# Side-chain changes in an antibody Fv against a helix-turn-helix regulator

The target is a helix-turn-helix transcriptional regulator from Cystobacterineae.

Target sequence: MTARDMEATGRTLLAYLTEVRLARARELLNASDEAVSQVAHRVGYEDAATFTALFRRHHEQTPTAYRESSRGSAG

Starting Fv, with heavy and light chains each numbered sequentially: VH: EVQLQQSGAELVRPGASVKLSCTASGFRVTDRAIHWVKQRPEQGLEWIGRILARAGDIRYAPKFQDKATITADTSSNTAYLQLSSLTSEDTAVYYCTRPKILFSDDQEYWGQGTTLTVSS VL: DIQMTQTTSSLSASLGDRVTISCRASQDIRNFLNWYQQKPDGTVKLLIYYTNYLESGVPSRFSGSGSGTDYSLTISNLEQEDIATYFCQQDFREPLTFGGGTKLEIK

This is the structural model for those sequences.
């Protein structure tokens, strides 16, 4: 399914784009100490609050909590 | 199938404490956040807080910070809500929930509710 | 904290009617708005999430709309089983907060 097909369905495009952006956000959170607002911007969100809400709703943790939990594991 | 089974009704005296349980089936409490919600007829629905047990991440609404303690027990696959220093304001139905993960095939589940009556 | 307001506390309608229930947030919640149905027996279920996404198993006569601070739930072709109380809820920020509810009755 192309990006144009997803634009025609609206809801599917938003869900797909969100999944892609949050996957990239997880990589950036794990790879660096970059500020959460900068991570949000780099993955395509103008508003860190919107990014944080989406991240929390998708991962059940805030970006900060996610980063801390993934680094607290010795495994 | 996913279910949240809550403990039975409680009748308790003011000043006591009570611990309400929410047992999960069809998933592990360590894999998903469990939320608690209070319902009184005149006050509607109030979010108490939630636990993500795997991460040890517990959050409370400010109103419940000094009233409620949320825990989970992995061996029994059960989340708990403990309420302290009970007053008549704590008389309510209490629900546990597993909210939906946004934009997934996931569904949201609610327990059947536990009625707590605080009476002298 | 974000306050959610449902100004209509009860609503009477006839079978087959189209009804609209309103919900207002005290600040922009960026479409993080859910609708719940509570049946008279106390059973609660999610109907609509993120303003207008229908939860699995919910009849298509339910729909949601809105943005910013103003949101609504529409029930088309009202049926007997729709007797319930309807709550909006924001999940933009913790603490999560609910509207006061709108009780729907069939006359």
């Amino acid at each position: 399914m192309t990006a144009r097909d997803m634009e025609a369905t609206g809801r599917t495009l938003l869900a797909y784009l969100t999944e892609v952006r949050l996957a990239r956000a997880r990589e950036l959170l794990n790879a660096s100490d970059e500020a959460v607002s900068q991570v949000a911007h780099r993955v395509g969100y103008e508003d860190a609050a919107t990014f944080t809400a989406l991240f929390r709703r998708h991962h059940e943790q805030t970006p900060t909590a996610y980063r801390e939990s993934s680094r607290g594991s010795a495994g | 199938e996913v279910q949240l089974q809550q403990s039975g009704a409680e009748l308790v005296r003011p000043g006591a404490s009570v611990k309400l349980s929410c047992t999960a089936s069809g998933f592990r409490v360590t894999d998903r956040a469990i939320h608690w919600v209070k319902q009184r007829p005149e006050q509607g629905l109030e979010w108490i807080g939630r636990i993500l047990a795997r991460a040890g991440d517990i959050r409370y609404a400010p109103k419940f910070q000094d009233k409620a303690t949320i825990t989970a027990d992995t061996s029994s696959n059960t989340a708990y809500l403990q309420l302290s220093s009970l007053t008549s304001e704590d008389t309510a139905v209490y629900y546990c929930t597993r909210p939906k993960i946004l934009f997934s095939d996931d569904q949201e589940y609610w327990g059947q509710g536990t009625t707590l009556t605080v009476s002298s | 904290d974000i306050q959610m307001t449902q100004t209509t506390s009860s609503l009477s309608a006839s079978l087959g009617d189209r009804v609209t229930i309103s919900c207002r947030a005290s600040q922009d919640i960026r479409n993080f708005l859910n609708w719940y149905q509570q049946k008279p027996d106390g059973t609660v279920k999610l109907l609509i999430y993120y303003t207008n996404y229908l939860e699995s198993g919910v009849p298509s006569r339910f729909s949601g709309s809105g943005s910013g601070t103003d949101y609504s739930l529409t029930i088309s072709n009202l049926e007997q089983e729709d007797i319930a109380t309807y709550f909006c809820q924001q999940d933009f920020r913790e603490p999560l907060t609910f509207g006061g509810g709108t009780k729907l009755e069939i006359k």

All structures are computer models, and the effects on binding are predicted from them rather than measured.

## Light Tyr53Asp

The light Tyr53Asp candidate is predicted to bind far less tightly than the starting design, which remains the incumbent. In CDR-L2, the tyrosine rests against target Arg11 and hydrogen-bonds to its backbone. Aspartate yields no reliable pose, suggesting that a complementary charge cannot replace the ring.

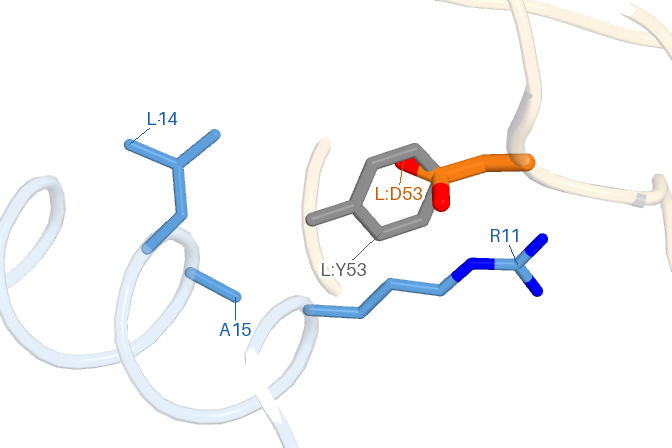
Light Tyr53Asp is overlaid on the earlier pose, with the old side chain gray, the new one orange, and target Arg11, Leu14 and Ala15 blue. Throughout, dashed lines are the polar contacts of just the one model drawn; the text follows the consensus of the predictions, so the two can differ.

## Heavy Ser104Arg and light Tyr53Leu

With heavy Ser104Arg and light Tyr53Leu, the Fv is expected to bind far less readily. The serine has no stable target contact, whereas the tyrosine engages target Arg11. The candidate cannot be placed with confidence, and either the lost ring or the added arginine could be responsible.

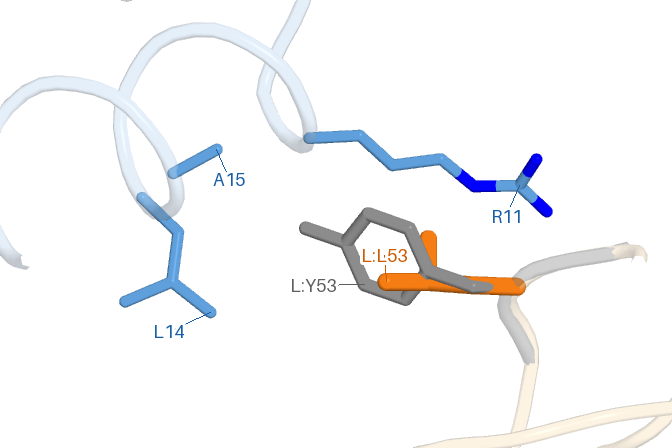
Light Tyr53Leu is overlaid on the earlier pose beside target Arg11, Leu14 and Ala15.

## Light Asn52Asp

Light Asn52Asp behaves in the model as a severely compromised binder. The asparagine only grazes target Arg11, yet aspartate leaves no dependable pose. So marginal a contact does not explain the loss.

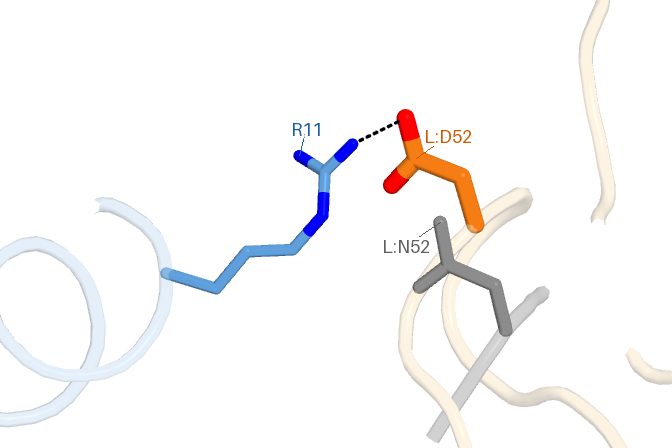
Light Asn52Asp is shown with target Arg11.

## Light Arg93Asn

When light Arg93Asn is applied, predicted binding rises sharply, and this candidate becomes the incumbent. The CDR-L3 arginine brushes target Ala49 and Arg56, while asparagine brushes only Arg56. Removing a positive charge near that target arginine may relieve repulsion.

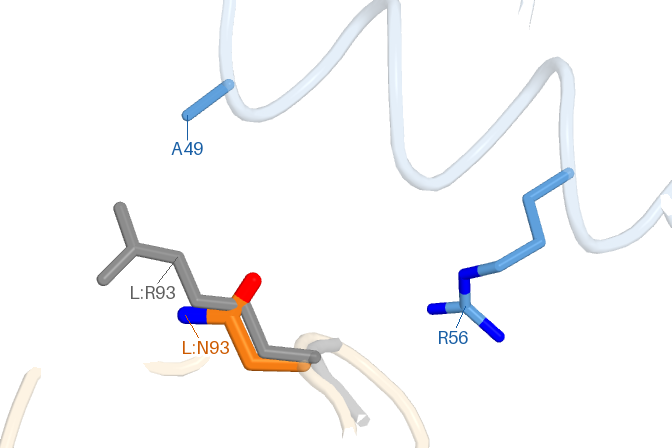
Light Arg93Asn is shown with target Ala49 and Arg56.

## Heavy Arg50Lys and light Asp91Thr

In the presence of heavy Arg50Lys and light Asp91Thr, computed binding appears greatly diminished. In the incumbent, heavy Arg50 hydrogen-bonds to the backbone of target Glu60, and light Asp91 forms a salt bridge with target Arg57. No reliable pose emerges. Losing the salt bridge is a plausible cause, but the changes are not separated.

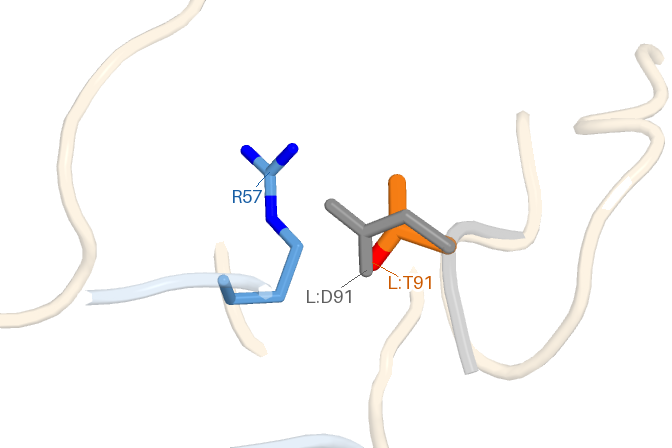
Light Asp91Thr is shown with target Arg57.

## Heavy Ala33Arg

The Fv bearing heavy Ala33Arg is predicted to engage the target far less tightly than the incumbent does. This CDR-H1 alanine sits against target Glu60 and hydrogen-bonds to it through its own backbone. Arginine offers an opposite charge but gives no credible pose, perhaps because it is too long for the space.

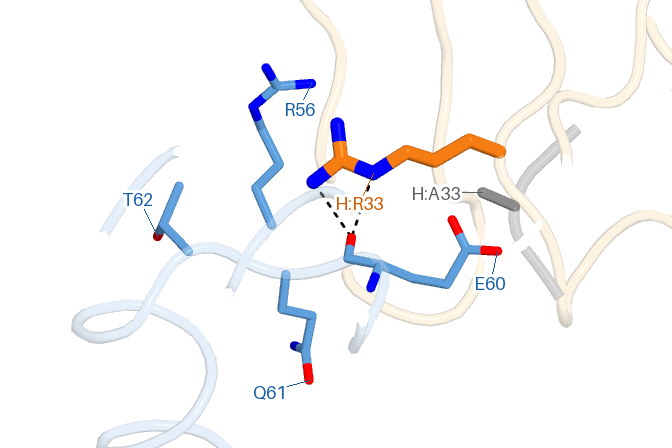
Heavy Ala33Arg is shown with target Arg56, Glu60, Gln61 and Thr62.

## Light Phe32Leu and Tyr53Phe

Taken together, light Phe32Leu and Tyr53Phe are predicted to tighten binding, and both pass into the incumbent. Light Phe32 lies against target Ala53, Leu54 and Arg57, whereas leucine meets only Leu54. Light Phe53 gives up the hydrogen bond to target Arg11 but contacts both Arg11 and Leu14.

Elsewhere, the heavy Leu102 backbone gains a hydrogen bond to target His58, and light Asp91 gains a salt bridge with target Arg56. The smaller leucine may let neighboring loops settle closer, although this pair alone cannot assign the credit.

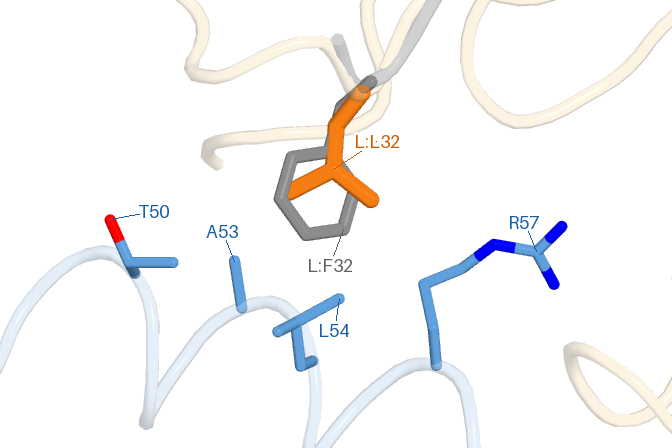
Light Phe32Leu is shown with target Thr50, Ala53, Leu54 and Arg57.

## Light Asn34His

With light Asn34His, the Fv is expected to bind less readily than the incumbent. Asparagine makes no lasting target contact. Histidine hydrogen-bonds to target Arg57, which also gains a salt bridge with heavy Glu108. However, heavy Leu102 loses its backbone-to-backbone bond with that arginine, and heavy Ile101 loses its packing against target Glu60. The new contacts seem to displace more valuable ones.

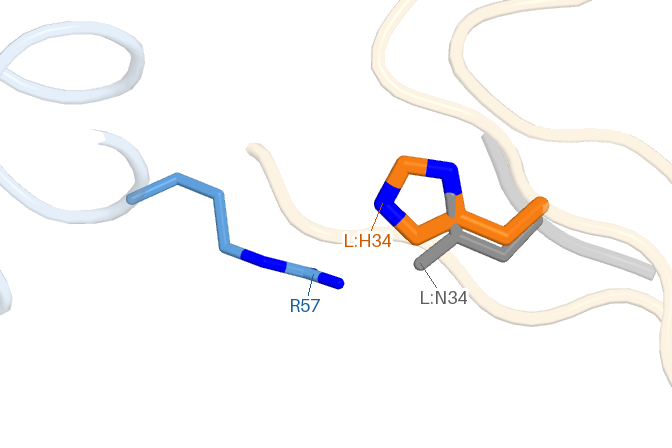
Light Asn34His is shown with target Arg57.

## Heavy Ala33Glu and light Tyr49Ala

The candidate combining heavy Ala33Glu and light Tyr49Ala is modelled as a weaker binder. Glutamate keeps alanine's contacts and adds a salt bridge with target Arg56, but places a like charge beside target Glu60. Heavy Arg50, Leu52 and Asp57 lose contacts with target Glu60 or Gln61, possibly through that repulsion. Light framework position 49 has no stable target contact in either form, though an indirect effect remains possible.

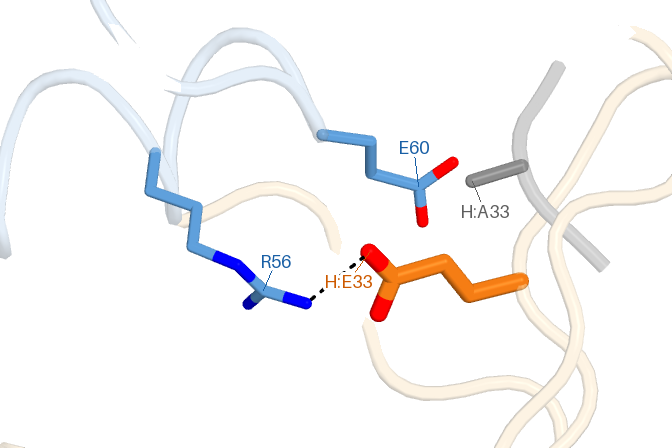
Heavy Ala33Glu is shown with target Arg56 and Glu60.

## Light Phe53Tyr

When light Phe53Tyr is applied, predicted binding stays about flat, and the incumbent keeps phenylalanine. Tyrosine restores the hydrogen bond to the target Arg11 backbone, while both this position and light Tyr50 lose their packing against target Leu14. Since the rings perform alike, the earlier paired gain probably comes from light Phe32Leu.

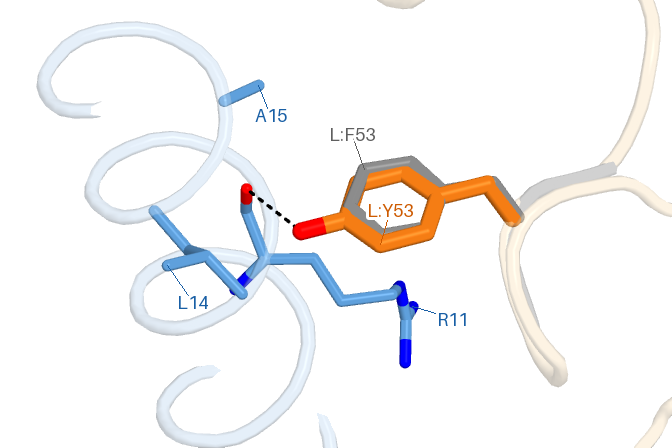
Light Phe53Tyr is shown with target Arg11, Leu14 and Ala15.

## Heavy Pro99Ser

In the presence of heavy Pro99Ser, computed binding appears unaffected, and the incumbent stands. Both residues only skim target Arg57 and Glu60, and CDR-H3 apparently does not need proline's rigidity here.

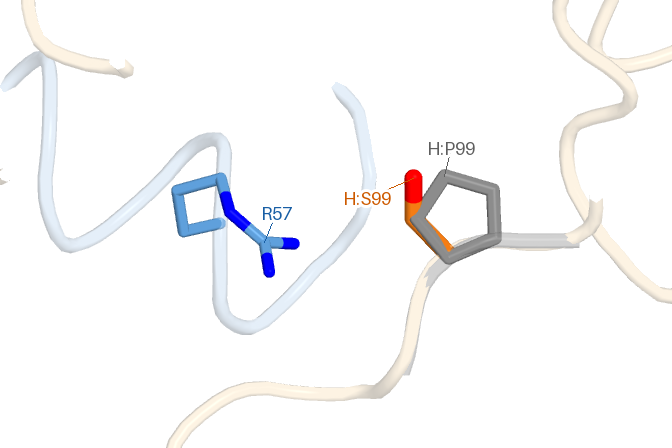
Heavy Pro99Ser is shown with target Arg57.

## Heavy Thr30Tyr

The Fv bearing heavy Thr30Tyr is predicted to bind about as tightly as the incumbent, and the change is not kept. Neither side chain makes a consistent target contact, so the larger ring presumably adds nothing to the interface.

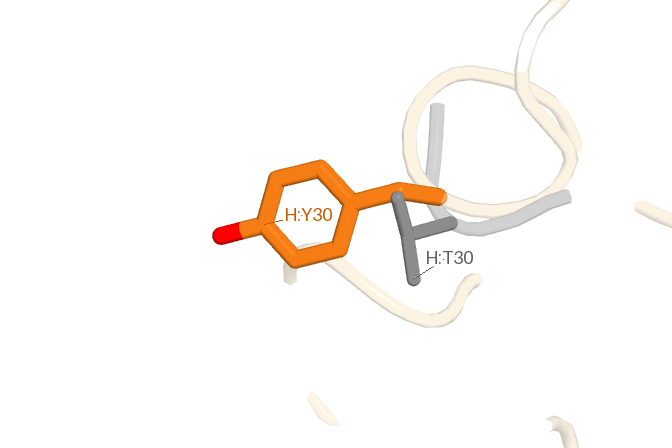
Heavy Thr30Tyr is shown with no target residue close enough to draw.

## Heavy Ala33Asn and Ser104His

Taken together, heavy Ala33Asn and Ser104His are expected to leave binding about the same, and neither is retained. Asparagine adds a hydrogen bond to the target Glu60 backbone while heavy Arg50 loses its own, which may be an even exchange. Heavy Ser104 grazes target Glu19, and histidine adds only a faint touch on target His58.

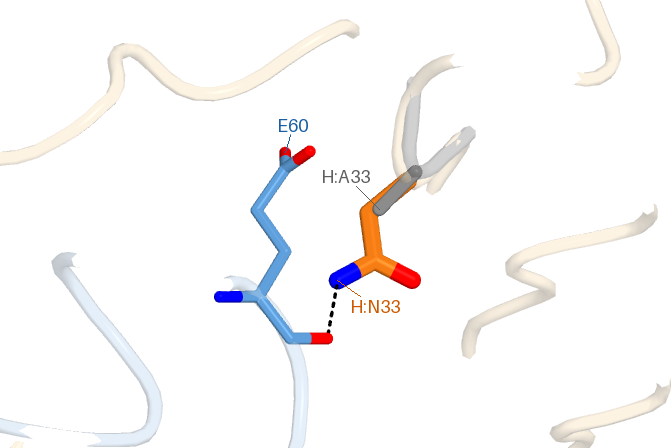
Heavy Ala33Asn is shown with target Glu60.

## Heavy Phe103Trp and light Phe92Ser

With heavy Phe103Trp and light Phe92Ser, the modelled Fv binds far less readily. Tryptophan keeps the contacts with target Ala15 and Thr18 and trades Glu19 for Leu14 and Leu54. Serine gives up packing against target Ala49 and Ala53, and its backbone bonds to Arg56. Light Phe53 also loses target Leu14, and light Arg30 exchanges its hydrogen bond to target Thr50 for contact with Ala49. Crowding by tryptophan or exposure of the alanine patch could explain the drop.

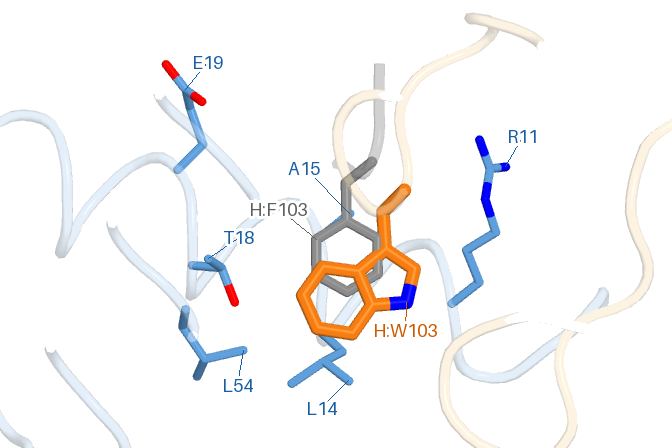
Heavy Phe103Trp is shown with target Arg11, Leu14, Ala15, Thr18, Glu19 and Leu54.

## Light Leu96Thr

Light Leu96Thr behaves in the predictions much like the incumbent, which stays in place. Threonine loses leucine's glancing contact with target Arg56, a contact that seems to contribute little.

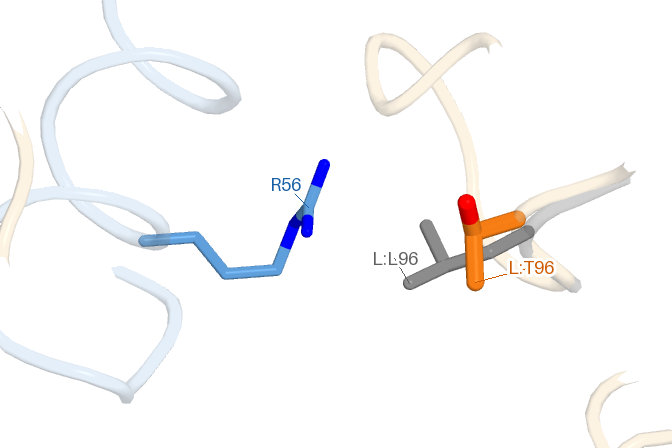
Light Leu96Thr is shown with target Arg56.

## Heavy Arg32Ala and Phe103Glu

When heavy Arg32Ala and Phe103Glu are applied, predicted binding falls steeply. Alanine cannot keep arginine's salt bridge with target Glu60, and glutamate replaces a ring lying against target Ala15, Thr18 and the acidic Glu19. No trustworthy pose results, and either change could be the cause.

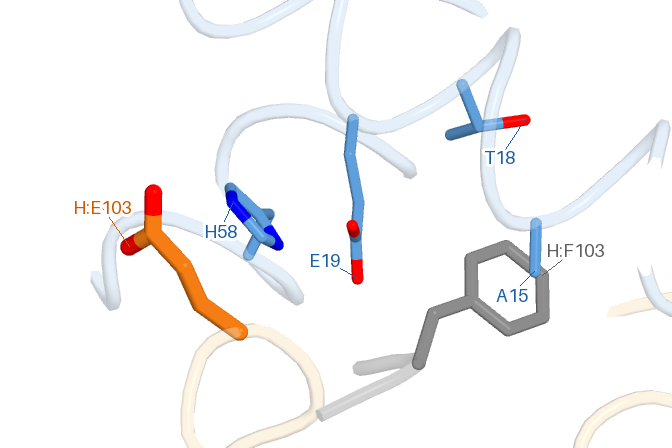
Heavy Phe103Glu is overlaid on the earlier pose beside target Ala15, Thr18, Glu19 and His58.

## Light Glu94Tyr

In the presence of light Glu94Tyr, computed binding appears greatly diminished. Both side chains rest against target Arg56, but tyrosine lacks the complementary charge. Heavy Arg50 and Asp57 also lose their hydrogen bonds to target Glu60 and Gln61, respectively, suggesting that the ring disturbs the fit of CDR-H2.

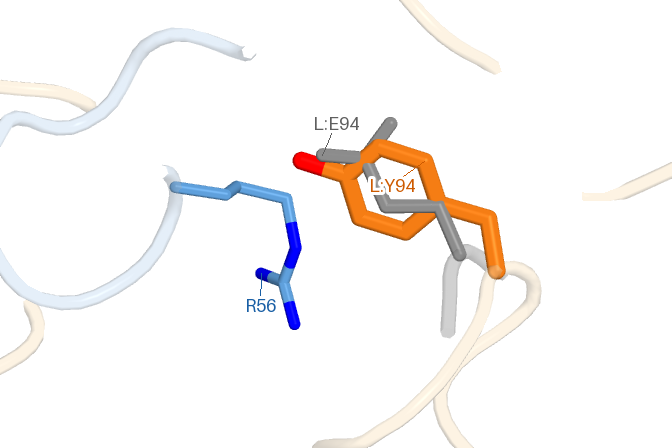
Light Glu94Tyr is shown with target Arg56.

## Final design: light Phe32Leu, Tyr53Phe and Arg93Asn

The best design carries these three light-chain changes and is predicted to bind far better than the start, with a confidently modelled interface.

Final sequence: VH: EVQLQQSGAELVRPGASVKLSCTASGFRVTDRAIHWVKQRPEQGLEWIGRILARAGDIRYAPKFQDKATITADTSSNTAYLQLSSLTSEDTAVYYCTRPKILFSDDQEYWGQGTTLTVSS VL: DIQMTQTTSSLSASLGDRVTISCRASQDIRNLLNWYQQKPDGTVKLLIYYTNFLESGVPSRFSGSGSGTDYSLTISNLEQEDIATYFCQQDFNEPLTFGGGTKLEIK

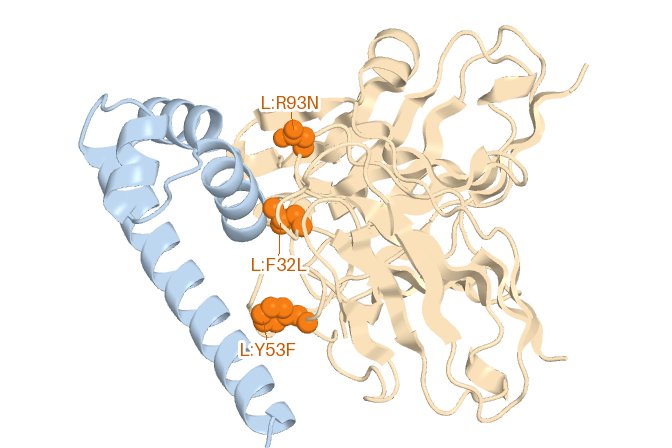
The final complex is shown with the target pale blue, the binder pale orange and the changed side chains as orange spheres.

## What the target wants from a binder

The predictions favor matched charges: light Asp91 and Glu94 against target Arg56 and Arg57, and heavy Arg32 and Arg50 around target Glu60. They also favor preserving the backbone bond between heavy Leu102 and target Arg57.

On the target's helices, the preferred design places an aromatic ring at light 53 against target Arg11, with phenylalanine and tyrosine about equal, and leucine at light 32 against target Leu54. It retains heavy Phe103 and light Phe92 for nonpolar packing, although the evidence for these, as for both heavy arginines, comes from paired changes. Neutral asparagine is strongly preferred to arginine at light 93, and heavy 33 appears to need a small, uncharged residue.

The models disfavor aspartate at light 52 or 53, histidine at light 34, tyrosine at light 94 and long charged side chains at heavy 33. Heavy 30, heavy 99 and light 96 tolerate the changes tried. An added hydrogen bond or salt bridge brings no predicted benefit in several candidates where existing contacts are lost in exchange.